The target is adenylate cyclase from Eubacteriales, possibly just one domain of it.

Target sequence: MEIERKFLVKQLPDQLEQYQCKIIEQGYLSHNPTLRIRKSNENYLLTYKSKFGIGQDENRTAKVENEVEVPLNEESFLHLKAKTDNHMIVKKRYLIPLEEGLTAELDIFKEQLEGLRLVEVEFASEEAANRFVPPVWFGKDVSLDRRYTNGYLSTVDSYNF

Starting nanobody, numbered sequentially along the chain: QVQLVESGGGLVQPGGSLRLSCAASGFIRSILFESWVRQAPGEGFEWVSSIDEDGIVLDGDSAKGRFTTSRDDAKNTLYLQMSNLQPEDTGVYYCATVTLDPGGRVQLSWGQGTQVTVSS

Backbone model:
């Protein structure tokens, strides 16, 4: 189960080079249910995402989904990549430690999405997500805004919203 | 459009063996990728193993040395041969299959799962 909150970025933290960084290339084979392939540095992954078995909560502040990640070899990744429907998303992800063992995943988007910056935080529970107080450099909470999902972003030709 | 039916689960003692099956049916042009995934009570999903369209198997840590994944293409059936089962292997086992339908669309399908219980 994946429990996450997502925010726009008010300002970039200083000295990003000190943090772990991943180069991510990802694309979609299906948007609902989500079937995604991703290259993260030298790792190739297939991700299934589903809301199967997740109850509704009107007070929910975090996006909650079931997520299964499955490794691919390079040949399988390239074969599936040829079947993607939309743009590949290319982004740089920085892993920035936060308090209480949390990590901010800061995404700086490239290519057709240049200018977009998002930060995500994953939580062990919905209670932890509800209690989370964003650092001052986080901006607007867009956790439930579909326009800031990678699925939607793969379908647009540019970032202009 | 694609139906997946898992079978072969049951109750076994530690050290025992089970063979799980996942039969796929429906409008399928080709099967691109298949996985076994399990869920222990109160936990998230764990990837167990995968097999691609060329028959290349990737095993997760839980499967290495104990589980063998295979496929019968003529029957569209995925198998998981499990040996030396331990209580930690208890859970519901699902198959997940990526298919190409006759219209060229990629689809993801999940089965309803089969229960595996390992206890003395």
């Amino acid at each position: 189960m994946e429990i996450e909150r997502k925010f726009l970025v008010k300002q970039l933290p200083d000295q990003l080079e000190q943090y772990q960084c991943k180069i991510i290339e990802q694309g979609y084979l299906s948007h609902n249910p989500t079937l995604r392939i991703r290259k993260s540095n030298e790792n190739y992954l297939l991700t299934y995402k589903s809301k199967f078995g997740i109850g509704q909560d009107e007070n929910r502040t975090a996006k909650v989904e079931n997520e299964v990640e499955v490794p691919l070899n390079e040949e399988s990744f390239l074969h599936l990549k040829a079947k993607t429907d939309n743009h590949m998303i290319v982004k740089k992800r920085y892993l920035i430690p936060l308090e209480e063992g949390l990590t901010a995943e800061l995404d700086i988007f490239k290519e057709q999405l240049e200018g977009l910056r998002l930060v995500e935080v994953e939580f062990a529970s919905e209670e932890a997500a509800n209690r989370f107080v964003p650092p001052v450099w986080f901006g607007k909470d867009v956790s439930l805004d579909r326009r800031y999902t990678n699925g939607y972003l793969s379908t647009v030709d540019s970032y202009n919203f | 459009q694609v139906q997946l039916v898992e079978s072969g689960g049951g109750l076994v003692q530690p050290g025992g063996s089970l063979r799980l099956s996942c039969a796929a049916s429906g409008f399928i042009r080709s099967i691109l990728f298949e996985s076994w995934v399990r869920q222990a009570p109160g936990e998230g999903f764990e990837w167990v193993s995968s097999i691609d369209e060329d028959g290349i198997v990737l095993d997760g840590d839980s499967a290495k040395g104990r589980f063998t994944t295979s496929r019968d293409d003529a029957k569209n059936t995925l198998y998981l041969q499990m040996s030396n089962l331990q209580p930690e292997d208890t859970g519901v086992y699902y198959c997940a299959t990526v298919t190409l339908d006759p219209g060229g669309r990629v689809q993801l399908s999940w089965g309803q799962g089969t229960q595996v219980t390992v206890s003395s």

Nothing here comes from an experiment: all structures and binding effects are computed predictions.

The S50→L form of the binder is predicted to grip the target less tightly than the starting design. S50, in the binder's CDR2, only grazes target V70. Leucine might seem a natural partner for that valine, but the mutant has no reliable docked structure. One possibility is that there is too little room for a larger side chain. The starting design remains the running best.

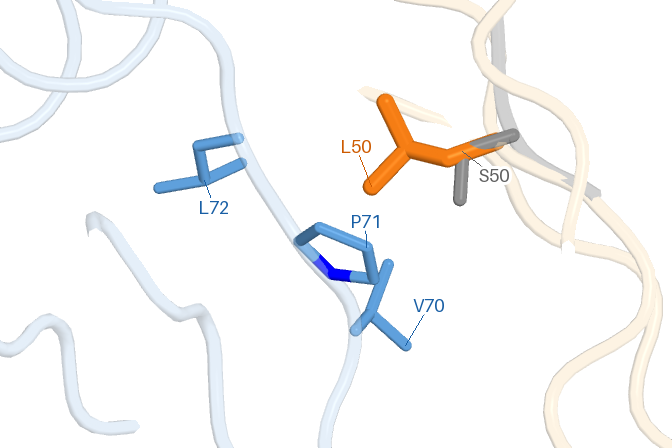
S50→L is overlaid on the earlier design's pose near target V70, P71 and L72, with the old side chain gray, the new one orange and target residues blue. The close-ups each come from a single predicted structure, whose polar contacts are dashed; only those that persist from model to model count as bonds in the text.

Compared with the running best, the binder carrying V98→P shows a large loss of predicted affinity. V98 in CDR3 rests against L35, on a strand of the target, and the proline mutant cannot be placed with confidence. Proline removes a backbone NH and restricts the chain's geometry, so it may both disturb CDR3 and fail to fill valine's space. The swap is dropped.

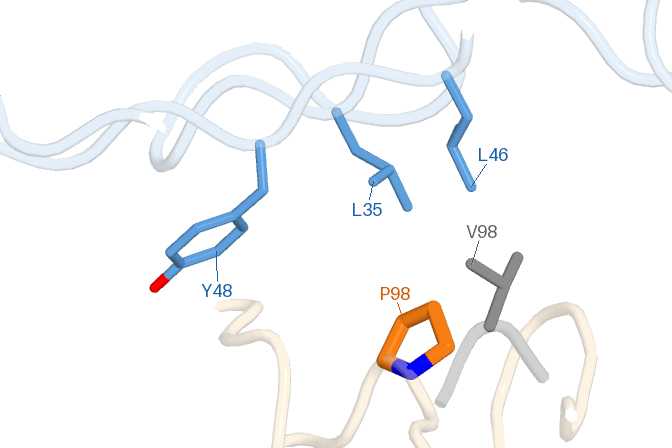
V98→P is shown with target L35, L46 and Y48.

Carrying L108→M, the binder is expected to bind better than the running best. This CDR3 residue lies against target L35 and Y48 both before and after the swap, while binder F45 loses its contact with target N66. Those contacts don't explain the gain, though methionine is unbranched and flexible and may settle more comfortably against the leucine and the aromatic ring. This mutant becomes the running best.

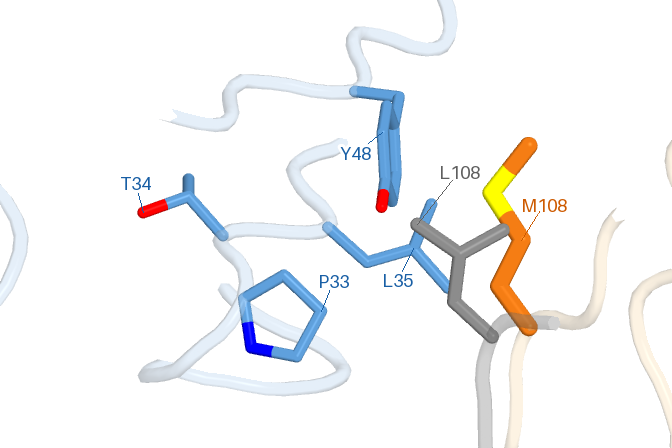
L108→M is shown with target P33, T34, L35 and Y48.

The L32→F form is predicted to grip the target about as tightly as the running best. L32 in CDR1 leans on L80 and K83 of a target helix. The larger phenylalanine keeps both and also reaches H79, but binder L100 loses its hold on target K83. The gain and the loss may simply cancel, and the running best keeps L32.

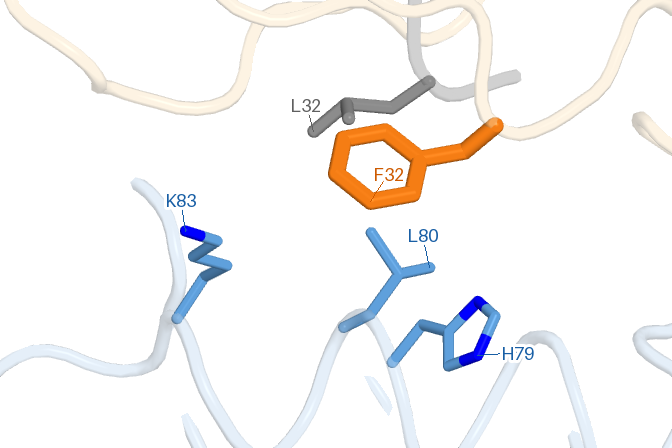
L32→F is shown with target H79, L80 and K83.

Relative to the running best, the binder with L100→W suffers a steep drop in computed affinity. L100 in CDR3 lies against target K83, whose long hydrocarbon stem can suit a nonpolar neighbor. Tryptophan can pair well with lysine in principle, but here no trustworthy complex emerges. The rigid double ring may be too bulky for the spot, and leucine stays.

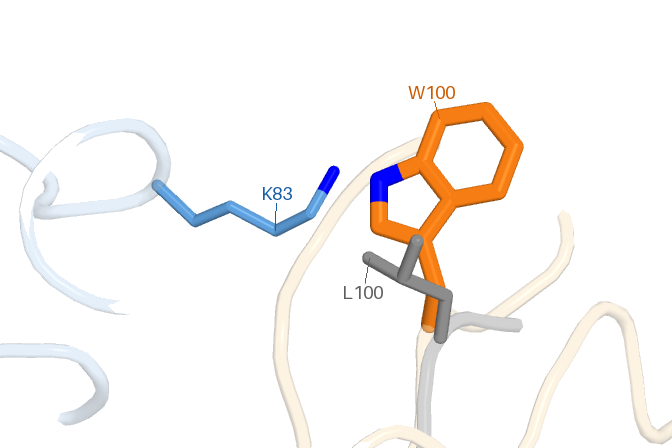
L100→W is shown with target K83.

With V98→G, the binder is predicted to bind far worse than the running best. In the current model, binder V98 makes only light contact with target L46, and the glycine mutant has no well-defined position on the target. So slight a contact hardly accounts for the loss. Together with the proline result, it suggests that valine also helps hold CDR3 in shape, which very flexible glycine would do poorly. V98 is kept.

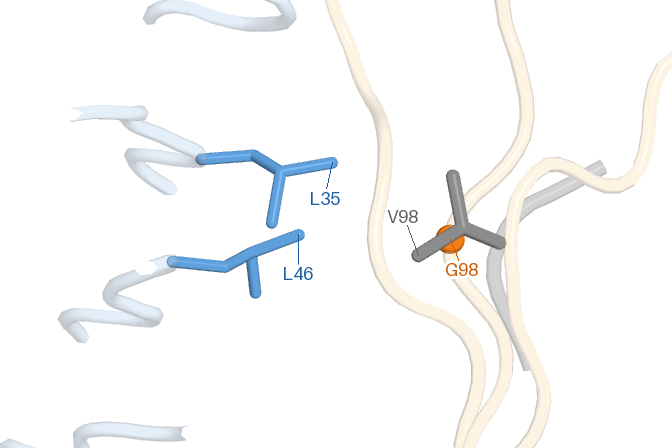
V98→G is overlaid on the earlier design's pose beside target L35 and L46.

The S50→F form grips the target much less tightly in the prediction. Where the binder's serine just brushes target V70, phenylalanine brings in a large, rigid ring, and the way this mutant docks is uncertain. As with leucine, crowding seems to outweigh anything the extra hydrophobic surface could offer. The swap is discarded.

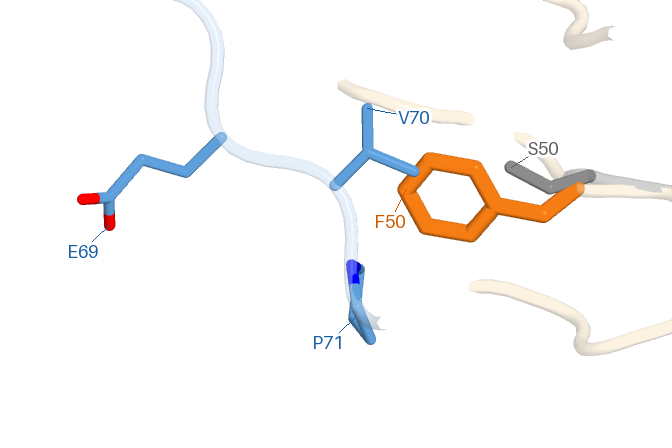
S50→F is overlaid on the earlier design's pose near target E69, V70 and P71.

Against the running best, the binder carrying M108→D shows a large loss of modelled affinity. Binder M108 covers target L35 and Y48, and with aspartate there is no dependable pose to inspect. Burying a short, charged side chain on this largely nonpolar patch would probably cost its hydration and give up the packing that both leucine and methionine provide. M108 stays.

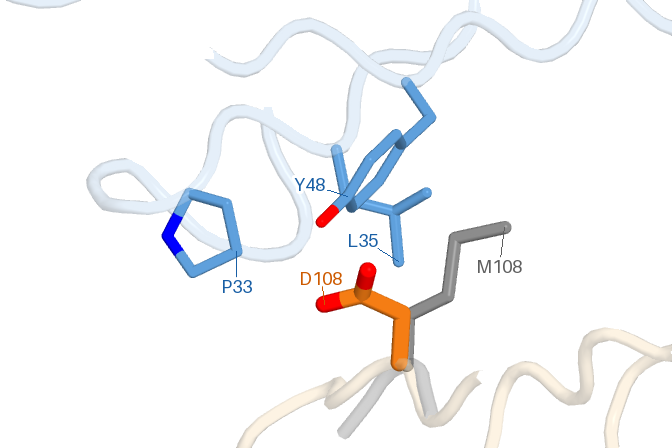
M108→D is overlaid on the earlier design's pose beside target P33, L35 and Y48.

Carrying D52→L, the binder is expected to bind worse than the running best. D52 in CDR2 hydrogen bonds to N73 in a target loop. Leucine cannot make that bond and rests on target S76 instead, and the whole binder shifts.

In the new pose, binder F33 trades target L72 for L46, binder S35 hydrogen bonds to target Y48, and binder F45 regains target N66. Meanwhile, binder L100 and V106 both come away from target K83. The new contacts apparently fail to repay the lost ones, which suggests that aspartate helps set the binder's position. It is retained.

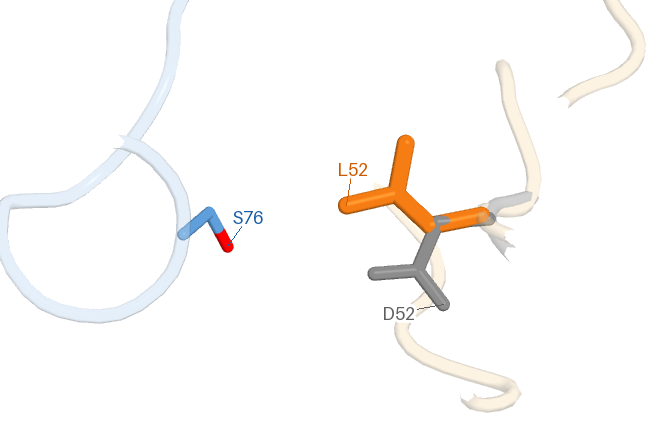
D52→L is shown near target S76, with the old binder overlaid on the new pose.

The S50→Q form is predicted to hold the target far more weakly. Glutamine is polar like the binder's serine, but much longer, and the faint contact with target V70 gives way to a complex that cannot be modelled reliably. Since polar and nonpolar replacements both do badly, size looks like the common problem. The running best is unchanged.

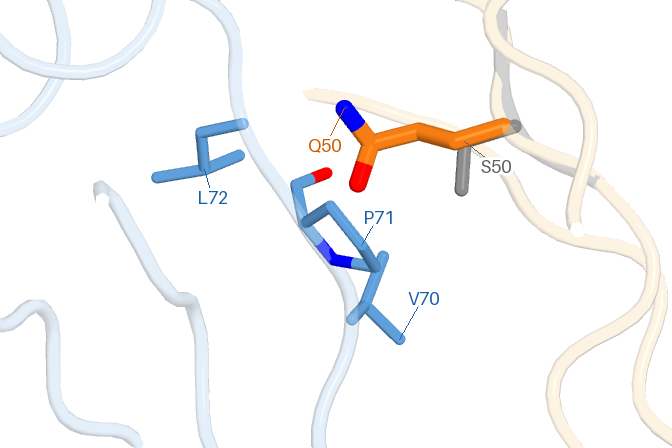
S50→Q is overlaid on the earlier design's pose near target V70, P71 and L72.

Compared with the running best, the binder with F33→M loses predicted affinity. F33 in CDR1 spans target V70 and L72, whereas methionine keeps only L72. A broad, flat ring probably covers this hydrophobic surface better than a slim chain does, so methionine's benefit at binder position 108 does not transfer here. F33 is kept.

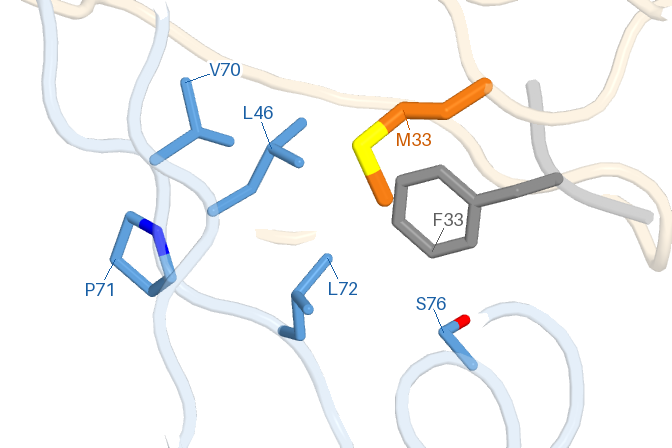
F33→M is shown with target L46, V70, P71, L72 and S76.

With E53→R, the binder is computed to bind better than the running best. E53 in CDR2 hydrogen bonds to H79 on the target helix. Arginine also forms a hydrogen bond there and additionally lies against the histidine, while binder L32 now touches H79 as well.

The long side chain and flat guanidinium group plausibly provide packing that glutamate lacks. The charge reverses too, and its share of the effect can't be separated out. This mutant, with M108 and R53, is the new running best.

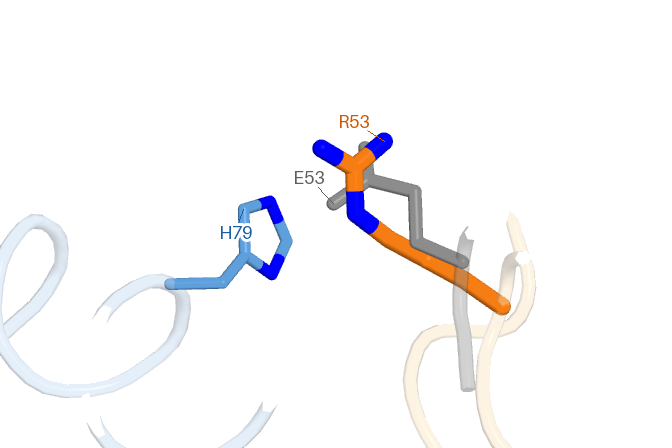
E53→R is shown with target H79.

The V98→A form is expected to grip the target much less tightly. Binder V98 sits against target L35 in the running best, and trimming it to alanine leaves the docking unresolved. Alanine has neither proline's rigidity nor glycine's floppiness, so backbone effects alone are an unlikely explanation for all three results. What they share is the loss of valine's branched side chain, which probably fills space and supports CDR3. Valine stays.

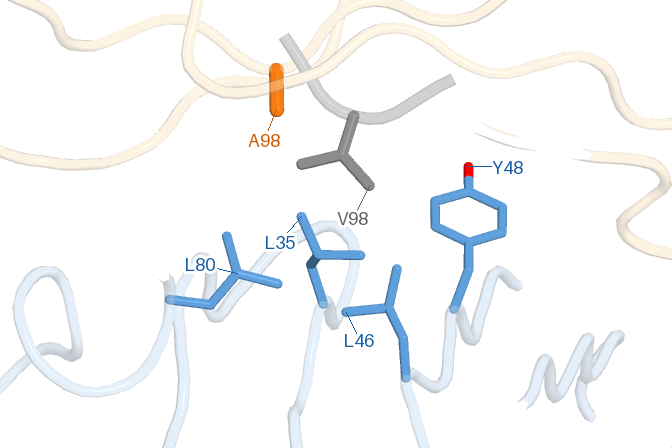
V98→A is shown with target L35, L46, Y48 and L80.

Next to the running best, the binder carrying S50→Y shows a sharp fall in predicted affinity. Binder S50 now just skims target P71, and the tyrosine mutant finds no convincing placement. Keeping a hydroxyl evidently doesn't help when it comes on a large ring. This again suggests a tight space, where a residue with little contact is not necessarily free to grow. S50 is retained.

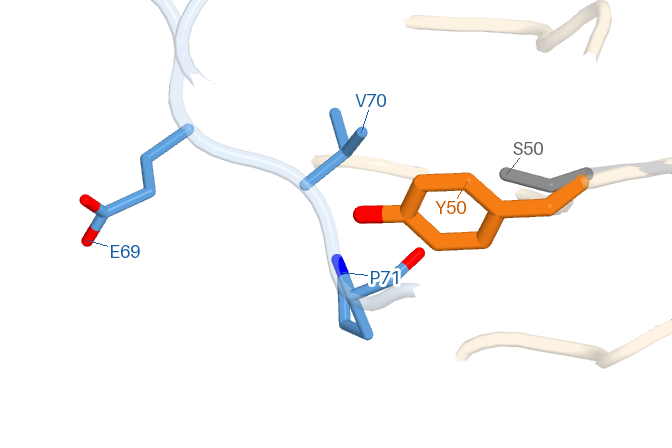
S50→Y is overlaid on the earlier design's pose near target E69, V70 and P71.

Carrying D52→N, the binder is predicted to bind far worse than the running best. Asparagine is nearly the same shape as the binder's aspartate, which hydrogen bonds to target N73, yet the mutant gives no credible pose. The swap removes the charge and replaces an acceptor oxygen with a donor NH2. Taken with the leucine result, this suggests the carboxylate itself matters, though the contacts don't say why asparagine costs so much. D52 stays.

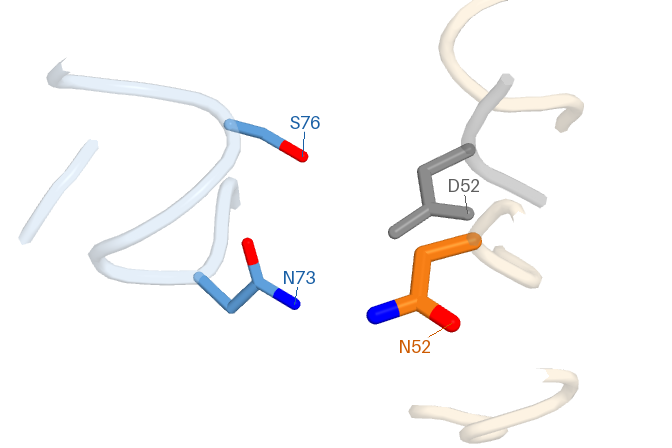
D52→N is shown with target N73 and S76.

The L32→F form, now built on the R53 background, is predicted to grip the target more tightly. Leucine and phenylalanine at this binder position both touch target H79, L80 and K83, so the visible changes are among the neighbors. Binder F33 gains target V70 and L80 while leaving S76, and binder V106 also reaches target L80.

The ring may help the surrounding residues close around the helix. The same swap made no clear difference alongside binder E53, so its benefit appears to depend on R53. It is carried into the running best.

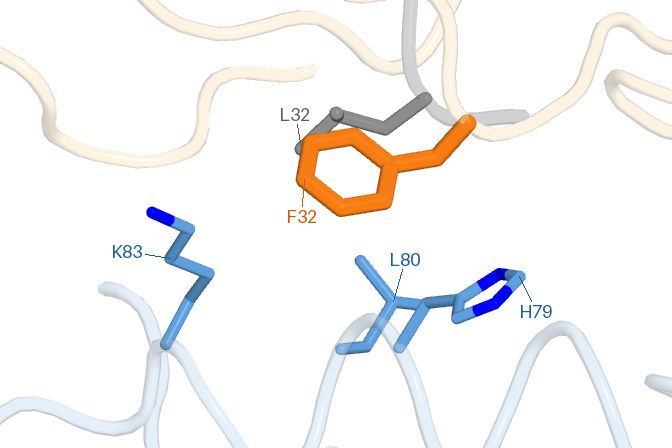
L32→F is shown in the R53 background with target H79, L80 and K83.

The best design overall combines L32→F + E53→R + L108→M. It is predicted to bind far better than the starting nanobody, although confidence in its modelled interface is only moderate.

Final sequence: QVQLVESGGGLVQPGGSLRLSCAASGFIRSIFFESWVRQAPGEGFEWVSSIDRDGIVLDGDSAKGRFTTSRDDAKNTLYLQMSNLQPEDTGVYYCATVTLDPGGRVQMSWGQGTQVTVSS

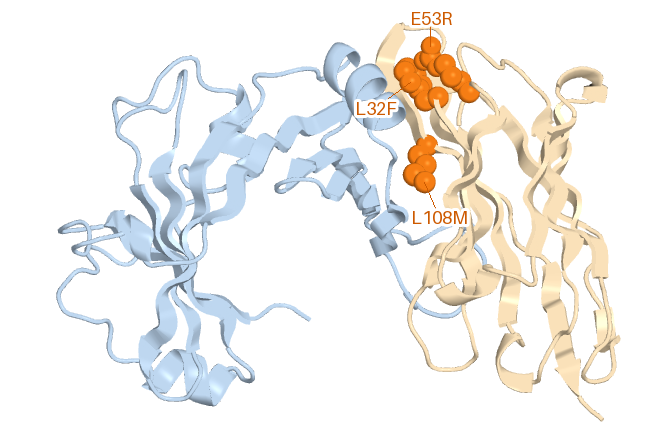
The whole final complex is shown with the target pale blue, the binder pale orange and the side chains changed by L32→F + E53→R + L108→M as orange spheres.

For this target, the predictions favor well-fitted hydrophobic side chains over its strands. That means flexible methionine at binder position 108 against target L35, L46 and Y48, an aromatic ring at 33 across target L46, V70, L72 and L80, and valine at 98, probably in part as support for CDR3. The binder's framework residues V37, F45, W47 and W110 extend this surface over target Y48, I54, V68, V70 and P71, though no swap tests them.

Along the target helix, the predictions favor binder R53 for both hydrogen bonding and packing with H79, paired with binder F32 against H79, L80 and K83. They also prefer leucine to tryptophan at binder position 100, beside target K83. Nearby, target N73 is best matched by binder D52, and binder position 50 does best as a small serine.

The changes they argue against are enlarging the binder's S50 or L100, replacing V98 with a smaller residue or proline, neutralizing D52, giving up the ring of F33, and putting an acidic side chain at 108.